Antibody substitutions against a DUF5658 domain-containing protein from Bacillaceae

Target sequence: MVELIRIGITVVLTTQASYFAAMILVYESMMDWYEWSTFPDPENIFEKTVNVVTASFIGVAYWAGLRVKKRNWFMKRVYLVGYLSVYTIFATIVYNILYSFVKFLGRTFGWS

Starting antibody Fv, with heavy chain (HC) and light chain (LC) each numbered sequentially: VH: EVQLQESGPSLVKPSQTLSLTCSVTGDSTGHGFWSWIRKFPGNKLEYMGYIYSDGDTDYHPSLKSRISITRDTSKNQYYLQLNSVTTEDTATYYCARYSLAYWGQGTSVTVSS VL: DIVLTQSPATLSVTPGDSVSLSCRASQSIFGPLHWYQQKSHESPRLLIKYVSTRMSGIPSRFSGSGSGTDFTLSINSVETEDFGMYFCQQSFDSPPTFGGGTKLEIK

Predicted structure:
Amino acid sequence: MVELIRIGITVVLTTQASYFAAMILVYESMMDWYEWSTFPDPENIFEKTVNVVTASFIGVAYWAGLRVKKRNWFMKRVYLVGYLSVYTIFATIVYNILYSFVKFLGRTFGWS
Amino acid sequence: EVQLQESGPSLVKPSQTLSLTCSVTGDSTGHGFWSWIRKFPGNKLEYMGYIYSDGDTDYHPSLKSRISITRDTSKNQYYLQLNSVTTEDTATYYCARYSLAYWGQGTSVTVSS
Amino acid sequence: DIVLTQSPATLSVTPGDSVSLSCRASQSIFGPLHWYQQKSHESPRLLIKYVSTRMSGIPSRFSGSGSGTDFTLSINSVETEDFGMYFCQQSFDSPPTFGGGTKLEIK
């Protein structure tokens, strides 16, 4: 149980980083892909769920992409590398906190 | 497939406002970047500006004081307004997706008394 | 603004000839340079993005090369359907700008 949750956290965080890296390489394609994969005006629970799931995996990279959209081609990459660096630090911290909490819950509730 | 179609007047008097509509099918104007480009007599192309899916805009500096790009996502249309036109604004106007892979057919606009 | 200067302004050729169209930038733009074709009474058509990447459906006789300030669109063995206007366009810096165009015409 704890190990499966740890793997899940790792997959979410590394998928975000991978999308970040792809955005540095092919910015417009990645921005379009996110927008095609989400609903800008969700009307039901399915559309809202799709938006939440997509944002959990790649939404931070998309947000960074929005912050740099008016920069020139070179400066887009410079800022995106900076955002990826900050994300990596934050993700490492978040991973350690969440994993410690999941281990605590597993010991407390006897998860098997 | 994304399709764009320009519509609006073909003749506008100097000092008036040019208003054009781009009707989009095959995609939602709630996605991505949506642009206006114009082609002057003599085959000179000028990128006028865009509207992004969040409503944010960016305009060519020479036009910034008199251009406005807006959208209506419920009609899946976006619009160009160019104020205080002169004969130098006579051109063929195109709407296009930001990547400029998809262009409308173009609408010819003449600014004349 | 980045000025793109295309040369020659007009290029007269016979079908079957190979040609090169030049685009020179007023500053280094390294990478985001694109090529368009426009035939009479049609909208521009994106041929090549990012210097050398052909768009889907574009014949292999079209190729792009260059870096920095000097860029070239090459057409190997021109066909009759290739005649028209060709524009380069940069998306390196705002505002995006177009070259003045090269007219490819039958000799």
């Amino acid at each position: 149980m704890v190990e499966l949750i740890r793997i899940g956290i790792t997959v979410v965080l590394t998928t975000q980083a991978s999308y970040f890296a792809a955005m540095i390489l092919v910015y417009e394609s990645m921005m379009d892909w996110y927008e095609w994969s989400t609903f800008p005006d969700p009307e039901n629970i399915f559309e809202k769920t799709v938006n939440v799931v997509t944002a959990s995996f790649i939404g931070v990279a998309y947000w960074a992409g929005l912050r740099v959209k008016k920069r020139n081609w070179f400066m887009k990459r410079v800022y995106l590398v900076g955002y990826l660096s900050v994300y990596t630090i934050f993700a490492t911290i978040v991973y350690n906190i969440l994993y410690s909490f999941v281990k605590f819950l597993g010991r407390t509730f006897g998860w098997s | 497939e994304v399709q764009l179609q320009e519509s609006g007047p073909s003749l506008v008097k100097p000092s008036q406002t040019l208003s054009l509509t781009c009707s989009v099918t095959g995609d939602s104007t709630g996605h991505g970047f949506w642009s206006w480009i114009r082609k002057f007599p003599g085959n000179k192309l000028e990128y006028m500006g865009y509207i992004y899916s969040d409503g944010d805009t960016d305009y060519h500096p020479s036009l910034k004081s008199r251009i406005s790009i807006t959208r209506d996502t419920s009609k899946n249309q976006y619009y160009l307004q160019l104020n205080s036109v002169t004969t130098e604004d006579t051109a063929t106007y195109y709407c296009a997706r930001y990547s400029l892979a998809y262009w409308g057919q173009g609408t010819s606009v003449t600014v004349s008394s | 603004d980045i000025v793109l200067t295309q040369s020659p302004a007009t290029l007269s050729v016979t079908p079957g000839d190979s040609v090169s169209l030049s685009c020179r930038a007023s500053q280094s733009i390294f990478g985001p340079l694109h090529w368009y074709q426009q035939k009479s009474h049609e909208s521009p058509r994106l041929l090549i993005k990012y210097v050398s990447t052909r768009m889907s459906g574009i014949p292999s006789r079209f190729s792009g090369s260059g870096s920095g300030t000097d860029f070239t669109l090459s057409i190997n063995s021109v066909e009759t359907e290739d005649f028209g206007m060709y524009f380069c366009q940069q998306s390196f810096d705002s505002p995006p700008t177009f070259g003045g165009g090269t007219k490819l015409e039958i000799k």

All structures and binding outcomes here are computational estimates, and none has been measured.

What happens when HC S53N and D54L are introduced into the starting design?

Predicted affinity decreases sharply. Originally, HC S53 hydrogen-bonds to target E35 and HC D54 forms a salt bridge with target K69. The mutant cannot be placed reliably on the target. Leucine cannot pair with a lysine's charge, which may contribute to the loss. The starting design is kept.

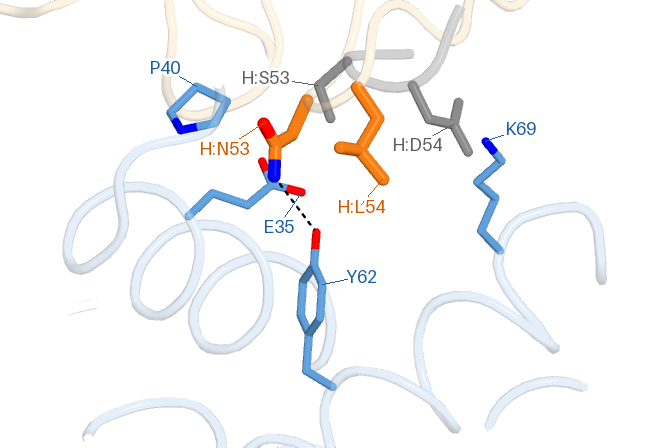
HC S53N and D54L are shown with target E35, P40, Y62 and K69, with old side chains gray, new ones orange and target residues blue. Each close-up shows one of several predicted models, with close polar atoms joined by dashes; the text goes by what most predictions agree on, which may be fewer bonds.

How does a mutant with HC G32I, S53T, D58F and S99K fare?

It is predicted to bind far worse and is set aside. HC S53 and the backbone of HC G32 both hydrogen-bond to target E35, while HC D58 and S99 only graze target K70 and E28, respectively. Branched side chains might crowd the site around target E35, though no dependable structure shows this.

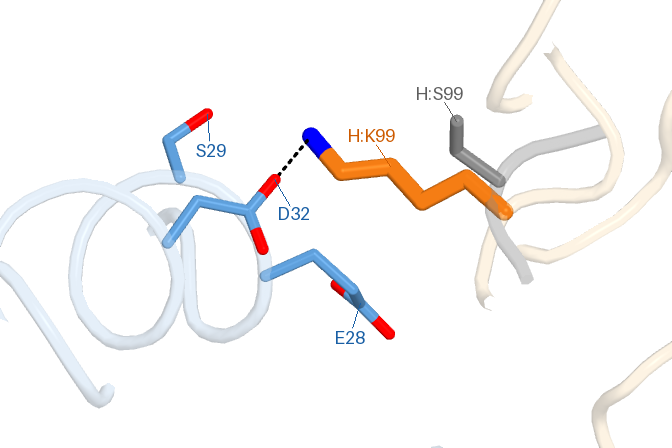
HC S99K is shown with target E28, S29 and D32.

What follows from combining HC Y50F, D54G and Y98I with LC Y50I?

The combination is predicted to diminish binding greatly, and its position on the target is uncertain. The three tyrosines make only marginal contact in the starting design. Losing the salt bridge from HC D54 to target K69 is therefore a plausible cause, although the tyrosines could also support the antibody's loops.

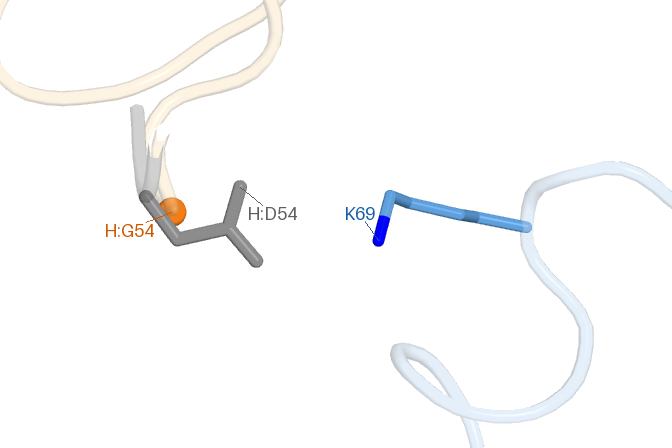
HC D54G is overlaid on the earlier design's pose beside target K69.

How do HC H31N and D54W with LC S91N and F92W affect binding?

Predicted affinity decreases steeply, with no clear binding arrangement. Beforehand, HC H31 rests against target E35 and W36, LC F92 lies against target W73 and F74, and LC S91 brushes target W73. Tryptophan at HC 54 removes the charge that pairs with target K69, but altered packing at the other sites may matter too.

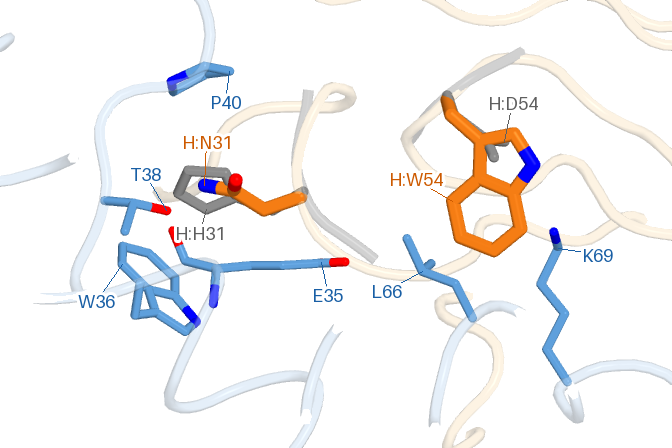
HC D54W and H31N are overlaid on the earlier design's pose with target E35, W36 and K69.

What is the effect of HC Y98F together with LC P32D?

This mutant is predicted to bind worse than the starting design. LC P32 sits against target W73, whereas HC Y98 hardly reaches target E28. A charged aspartate is probably a poorer neighbor for tryptophan than proline's nonpolar ring, but the new contacts cannot be established.

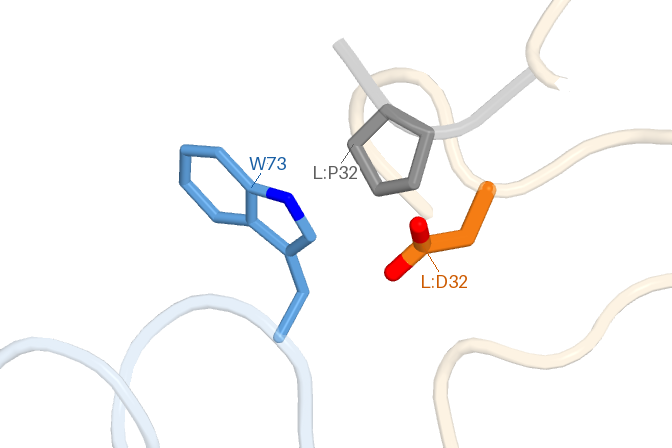
LC P32D is shown beside target W73.

What if HC Y52Q is paired with LC F30W?

The pair is predicted to diminish binding severely, leaving no trustworthy model of the complex. HC Y52 hydrogen-bonds to target E35 and Y62 and packs against target E35, L66 and K69, while LC F30 only skims target W73. Glutamine can form hydrogen bonds but probably cannot replace the ring's broad packing surface.

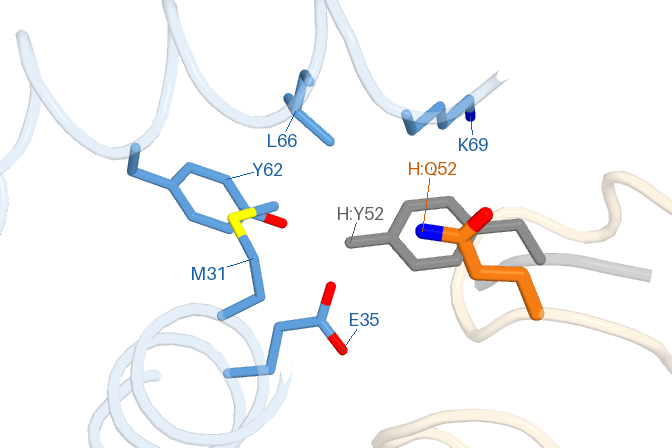
HC Y52Q is shown among target M31, E35, Y62, L66 and K69.

How does the design respond to HC D27I and Y52F plus LC P32Y?

It is predicted to bind much worse, and its placement is unresolved. Phenylalanine keeps the ring of HC Y52 but lacks the hydroxyl for bonding to target E35 and Y62. That may matter, as may the extra bulk at LC 32 beside target W73. HC D27 has only a glancing contact with target W36 to lose.

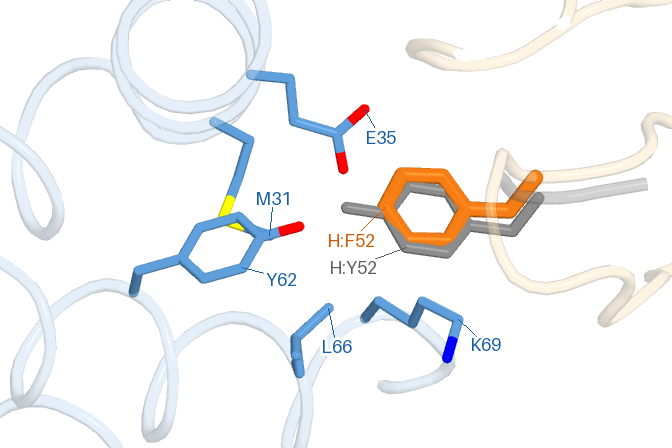
HC Y52F appears with target M31, E35, Y62, L66 and K69.

What comes of HC G26L and D54R with LC F92V and D93N?

Predicted affinity decreases greatly, and no reliable complex emerges. Arginine reverses the charge of HC D54 and could repel target K69. Valine offers less surface than LC F92 to target W73 and F74, another possible cost. In the starting design, LC D93 contacts target N72 and HC G26 makes no consistent contact.

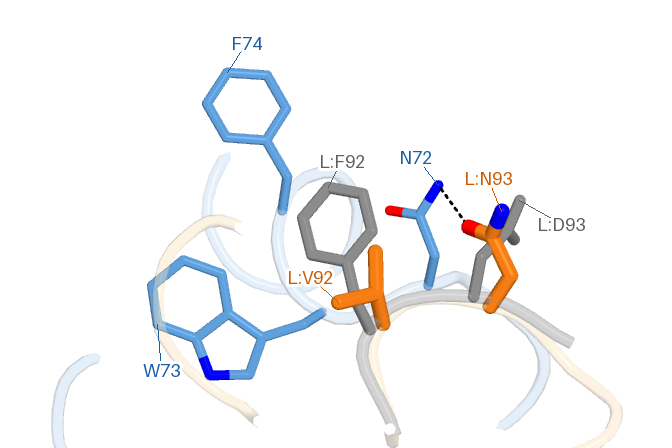
LC F92V and D93N are shown with target N72, W73 and F74.

How do HC Y52I and S53N with LC F92M compare with the starting design?

The mutant is predicted to bind far worse, so the starting design remains the best design so far. Both HC substitutions replace hydrogen-bond partners of target E35, and LC F92M removes a ring beside target W73 and F74. Either disruption could be responsible, since the new geometry is unclear.

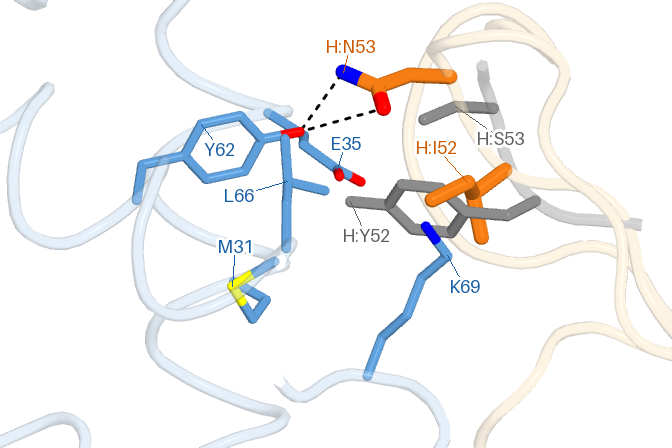
HC Y52I and S53N are drawn with target E35, Y62, L66 and K69.

What do HC H31R and F33Y do together?

They are predicted to boost binding, and both are carried forward. Like the histidine, HC R31 packs against target E35 and W36 and hydrogen-bonds to the backbone of target E35. It also bonds to the backbone of target T38 and lies against target P40. HC Y33 only brushes target Y27 and K69, whereas phenylalanine packs against that lysine. Arginine's longer reach is a plausible explanation, but neither substitution is tested alone.

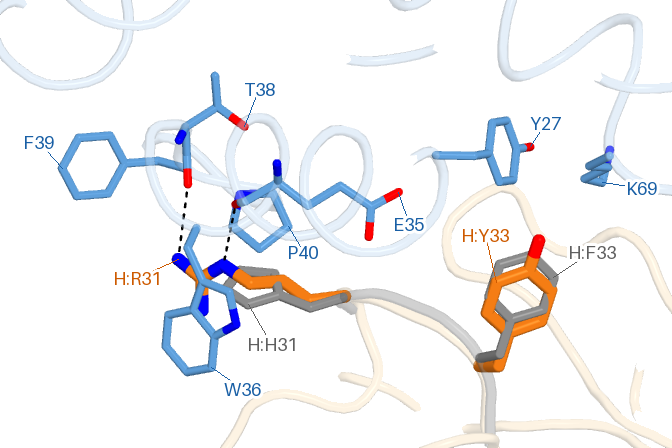
HC H31R and F33Y are shown with target Y27, E35, W36, T38, P40 and K69.

What happens when this design receives HC G32D, S53G and R97K plus LC Y50W?

Predicted affinity decreases sharply, and the binding arrangement becomes uncertain. HC S53G removes a hydroxyl that bonds to target E35, and HC G32D puts an acid near that same glutamate, possibly causing repulsion. In the best design so far, HC R97 makes only faint contact with target D32, as does LC Y50 with target E28 and W73.

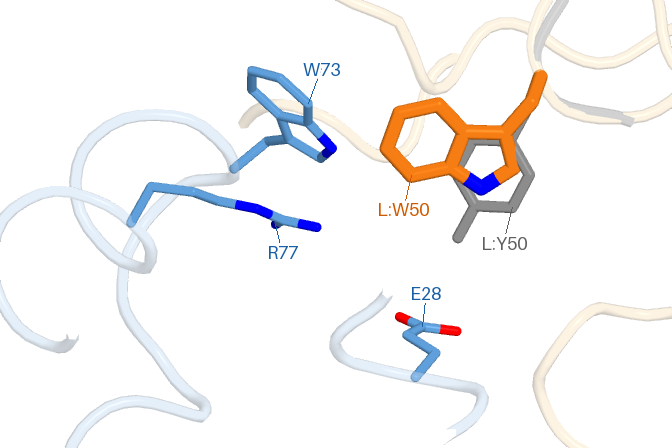
LC Y50W is overlaid on the earlier design's pose with target E28, W73 and R77.

Where do HC G30S with LC F30G and F92Y lead?

Predicted affinity is essentially unchanged, and the mutant is not adopted. HC S30 gains packing against target P40, and the unaltered LC Y50 gains a hydrogen bond to target E28. LC Y92 preserves the contacts with target N72, W73 and F74. However, LC F30 packs against target W73 and F74 in the best design so far, and glycine gives this up. The gains and loss may cancel.

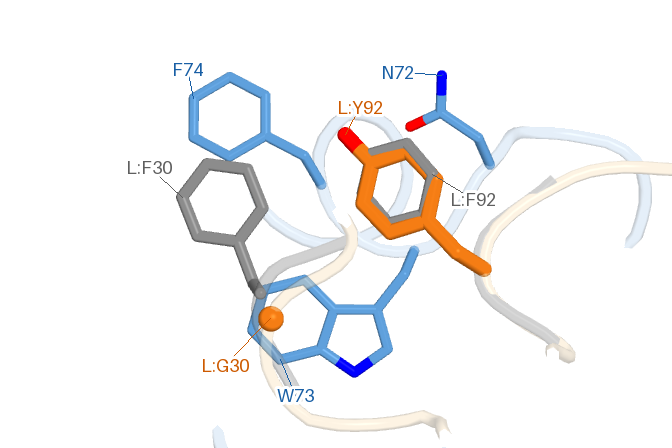
LC F92Y and F30G are shown with target N72, W73 and F74.

How does a mutant carrying HC R31N, Y52N and R97Y with LC P32T perform?

It is predicted to bind much worse than the best design so far and cannot be positioned with confidence. The short asparagines probably lose the reach of HC R31 toward target T38 and P40 and the packing of HC Y52 against target L66 and K69. Replacing LC P32 beside target W73, or HC R97 near target D32, could add to the cost.

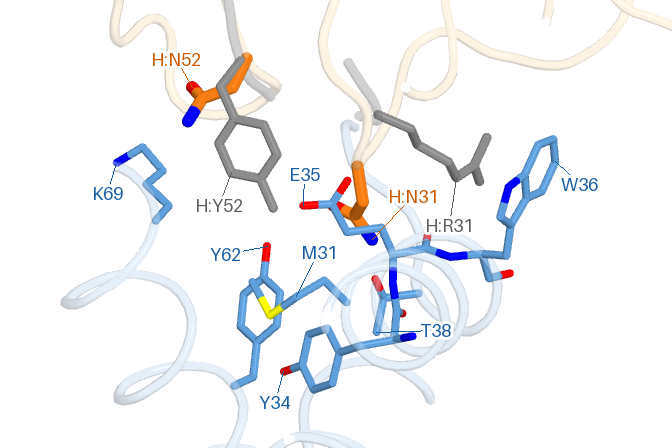
HC R31N and Y52N are overlaid on the earlier design's pose with target E35, W36, T38, Y62 and K69.

What results from HC G30A with LC F30M, F92Y and P96Y?

Predicted affinity increases, and all four substitutions are kept. HC A30 packs against target P40, which glycine scarcely reaches. LC M30 maintains contact with target W73 and F74, while LC Y92 retains both its packing and the backbone hydrogen bond to target W73. Adding contact while preserving the grip on this aromatic patch may explain the gain. LC 96 has no stable target contact before or after, so its role is unexplained.

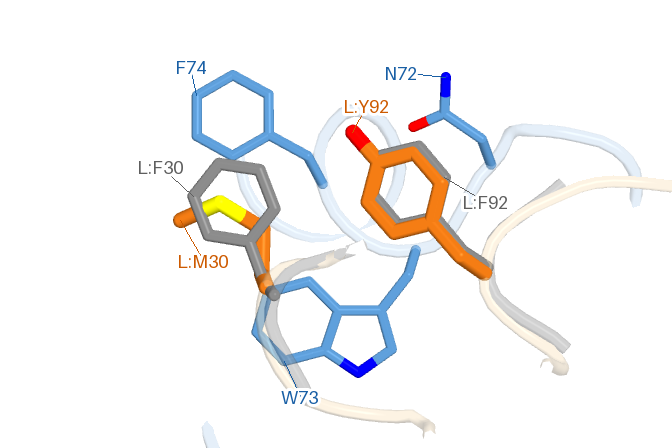
LC F92Y and F30M appear beside target N72, W73 and F74.

What is the outcome of adding HC D27E, Y33F, S53R and Y98R?

The set is predicted to diminish binding and is dropped. HC R53 trades serine's hydrogen bond to target E35 for packing, and both it and HC Y52 gain bonds to target Y62. HC R98 forms a salt bridge with target E28 but approaches the positive target K76. HC E27 loses a faint contact with target W36, and HC 33 still grazes target K69. The lost bond and charge repulsion may outweigh the new interactions.

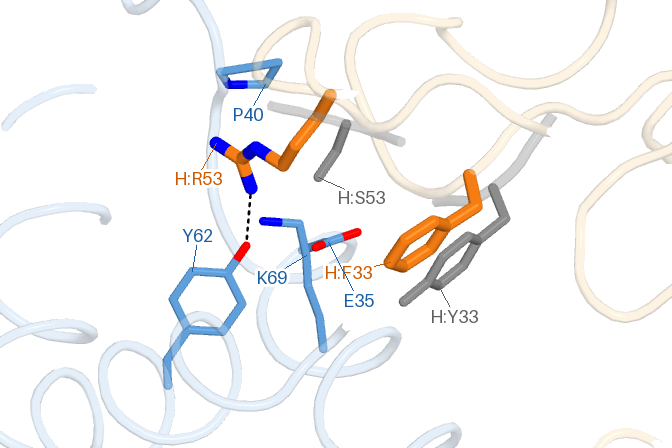
HC S53R and Y33F are shown with target E35, P40, Y62 and K69.

How does binding respond to HC Y98D with LC I29V and G31I?

The mutant is predicted to bind better and becomes the best design so far. LC I31 adds nonpolar packing against target W73 where glycine has no lasting contact, a possible source of the gain. LC 29 makes no consistent contact in either form. HC D98 replaces a light touch on target E28 with a position near the like-charged target D32, so its contacts suggest no benefit, and it may simply be tolerated.

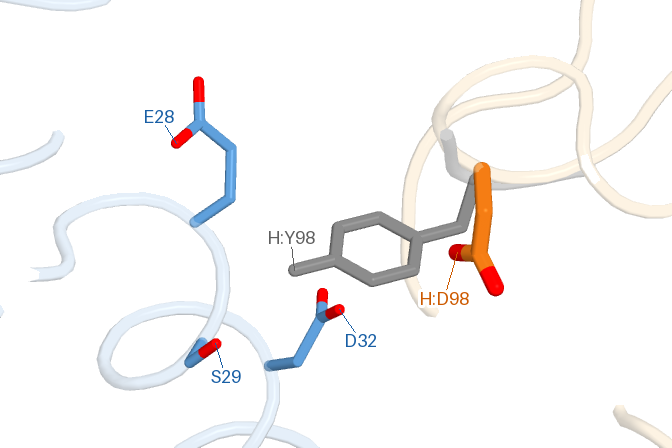
HC Y98D is shown with target E28, S29 and D32.

What happens with HC Y52K, S53K and D58E plus LC D93T?

Predicted affinity decreases greatly, and the mutant, which has no dependable placement, is discarded. The lysines replace two hydrogen-bond partners of target E35. They could attract that glutamate, but may fit poorly and repel nearby target K69. The effects of changing HC D58, near target K70, and LC D93, against target N72, cannot be separated out.

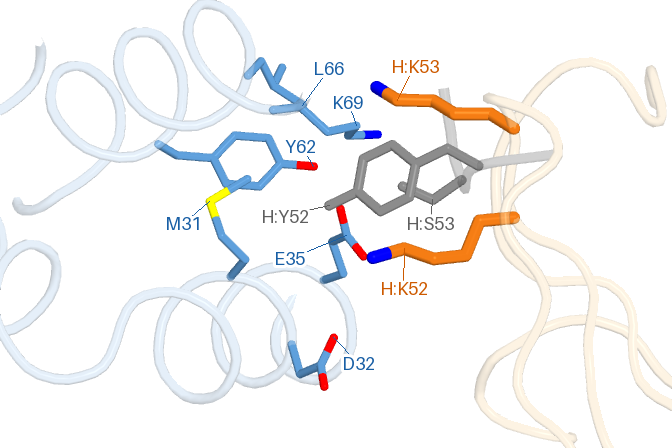
HC Y52K and S53K are drawn with target D32, E35, Y62, L66 and K69.

The best design overall carries HC G30A, H31R, F33Y and Y98D with LC I29V, F30M, G31I, F92Y and P96Y. It is predicted to bind far better than the starting design, with moderate confidence in the modelled interface.

Its sequence is: VH: EVQLQESGPSLVKPSQTLSLTCSVTGDSTARGYWSWIRKFPGNKLEYMGYIYSDGDTDYHPSLKSRISITRDTSKNQYYLQLNSVTTEDTATYYCARDSLAYWGQGTSVTVSS VL: DIVLTQSPATLSVTPGDSVSLSCRASQSVMIPLHWYQQKSHESPRLLIKYVSTRMSGIPSRFSGSGSGTDFTLSINSVETEDFGMYFCQQSYDSPYTFGGGTKLEIK

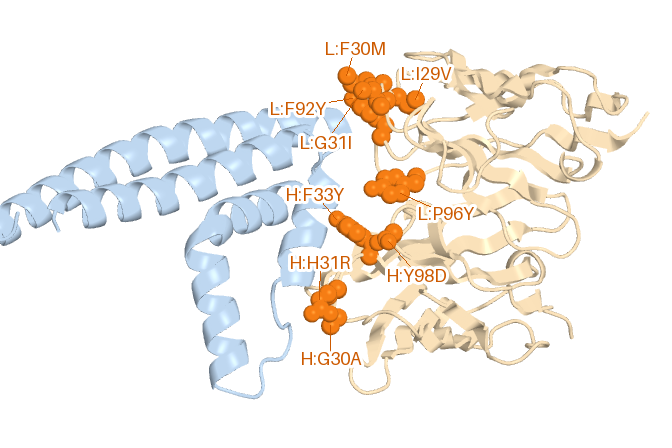
The whole final complex is shown with the target pale blue, the binder pale orange and side chains that differ from the start as orange spheres.

The predictions favor preserving the polar core of this interface. Target E35 takes hydrogen bonds from the HC G32 backbone, the aromatic HC Y52 and the small HC S53. Target K69 pairs with the acidic HC D54 and D56, and target K70 with HC D56 and the HC T57 backbone. Alongside this core, the favored designs use a long hydrogen-bond donor, arginine, at HC 31 and a small side chain at HC 30 to reach the target loop containing T38 and P40.

Around target W73 and F74, the predictions favor nonpolar packing from LC M30, I31 and P32 and a phenylalanine or tyrosine ring at LC 92. LC D93 against target N72 and the hydrogen bond from LC Y50 to target E28 complete the site.

The predictions argue against removing the acid at HC 54 or replacing HC G32, Y52, S53 or LC P32, since every mutant that does so is predicted to bind worse. Because the substitutions always come in groups, these preferences for individual positions remain inferences.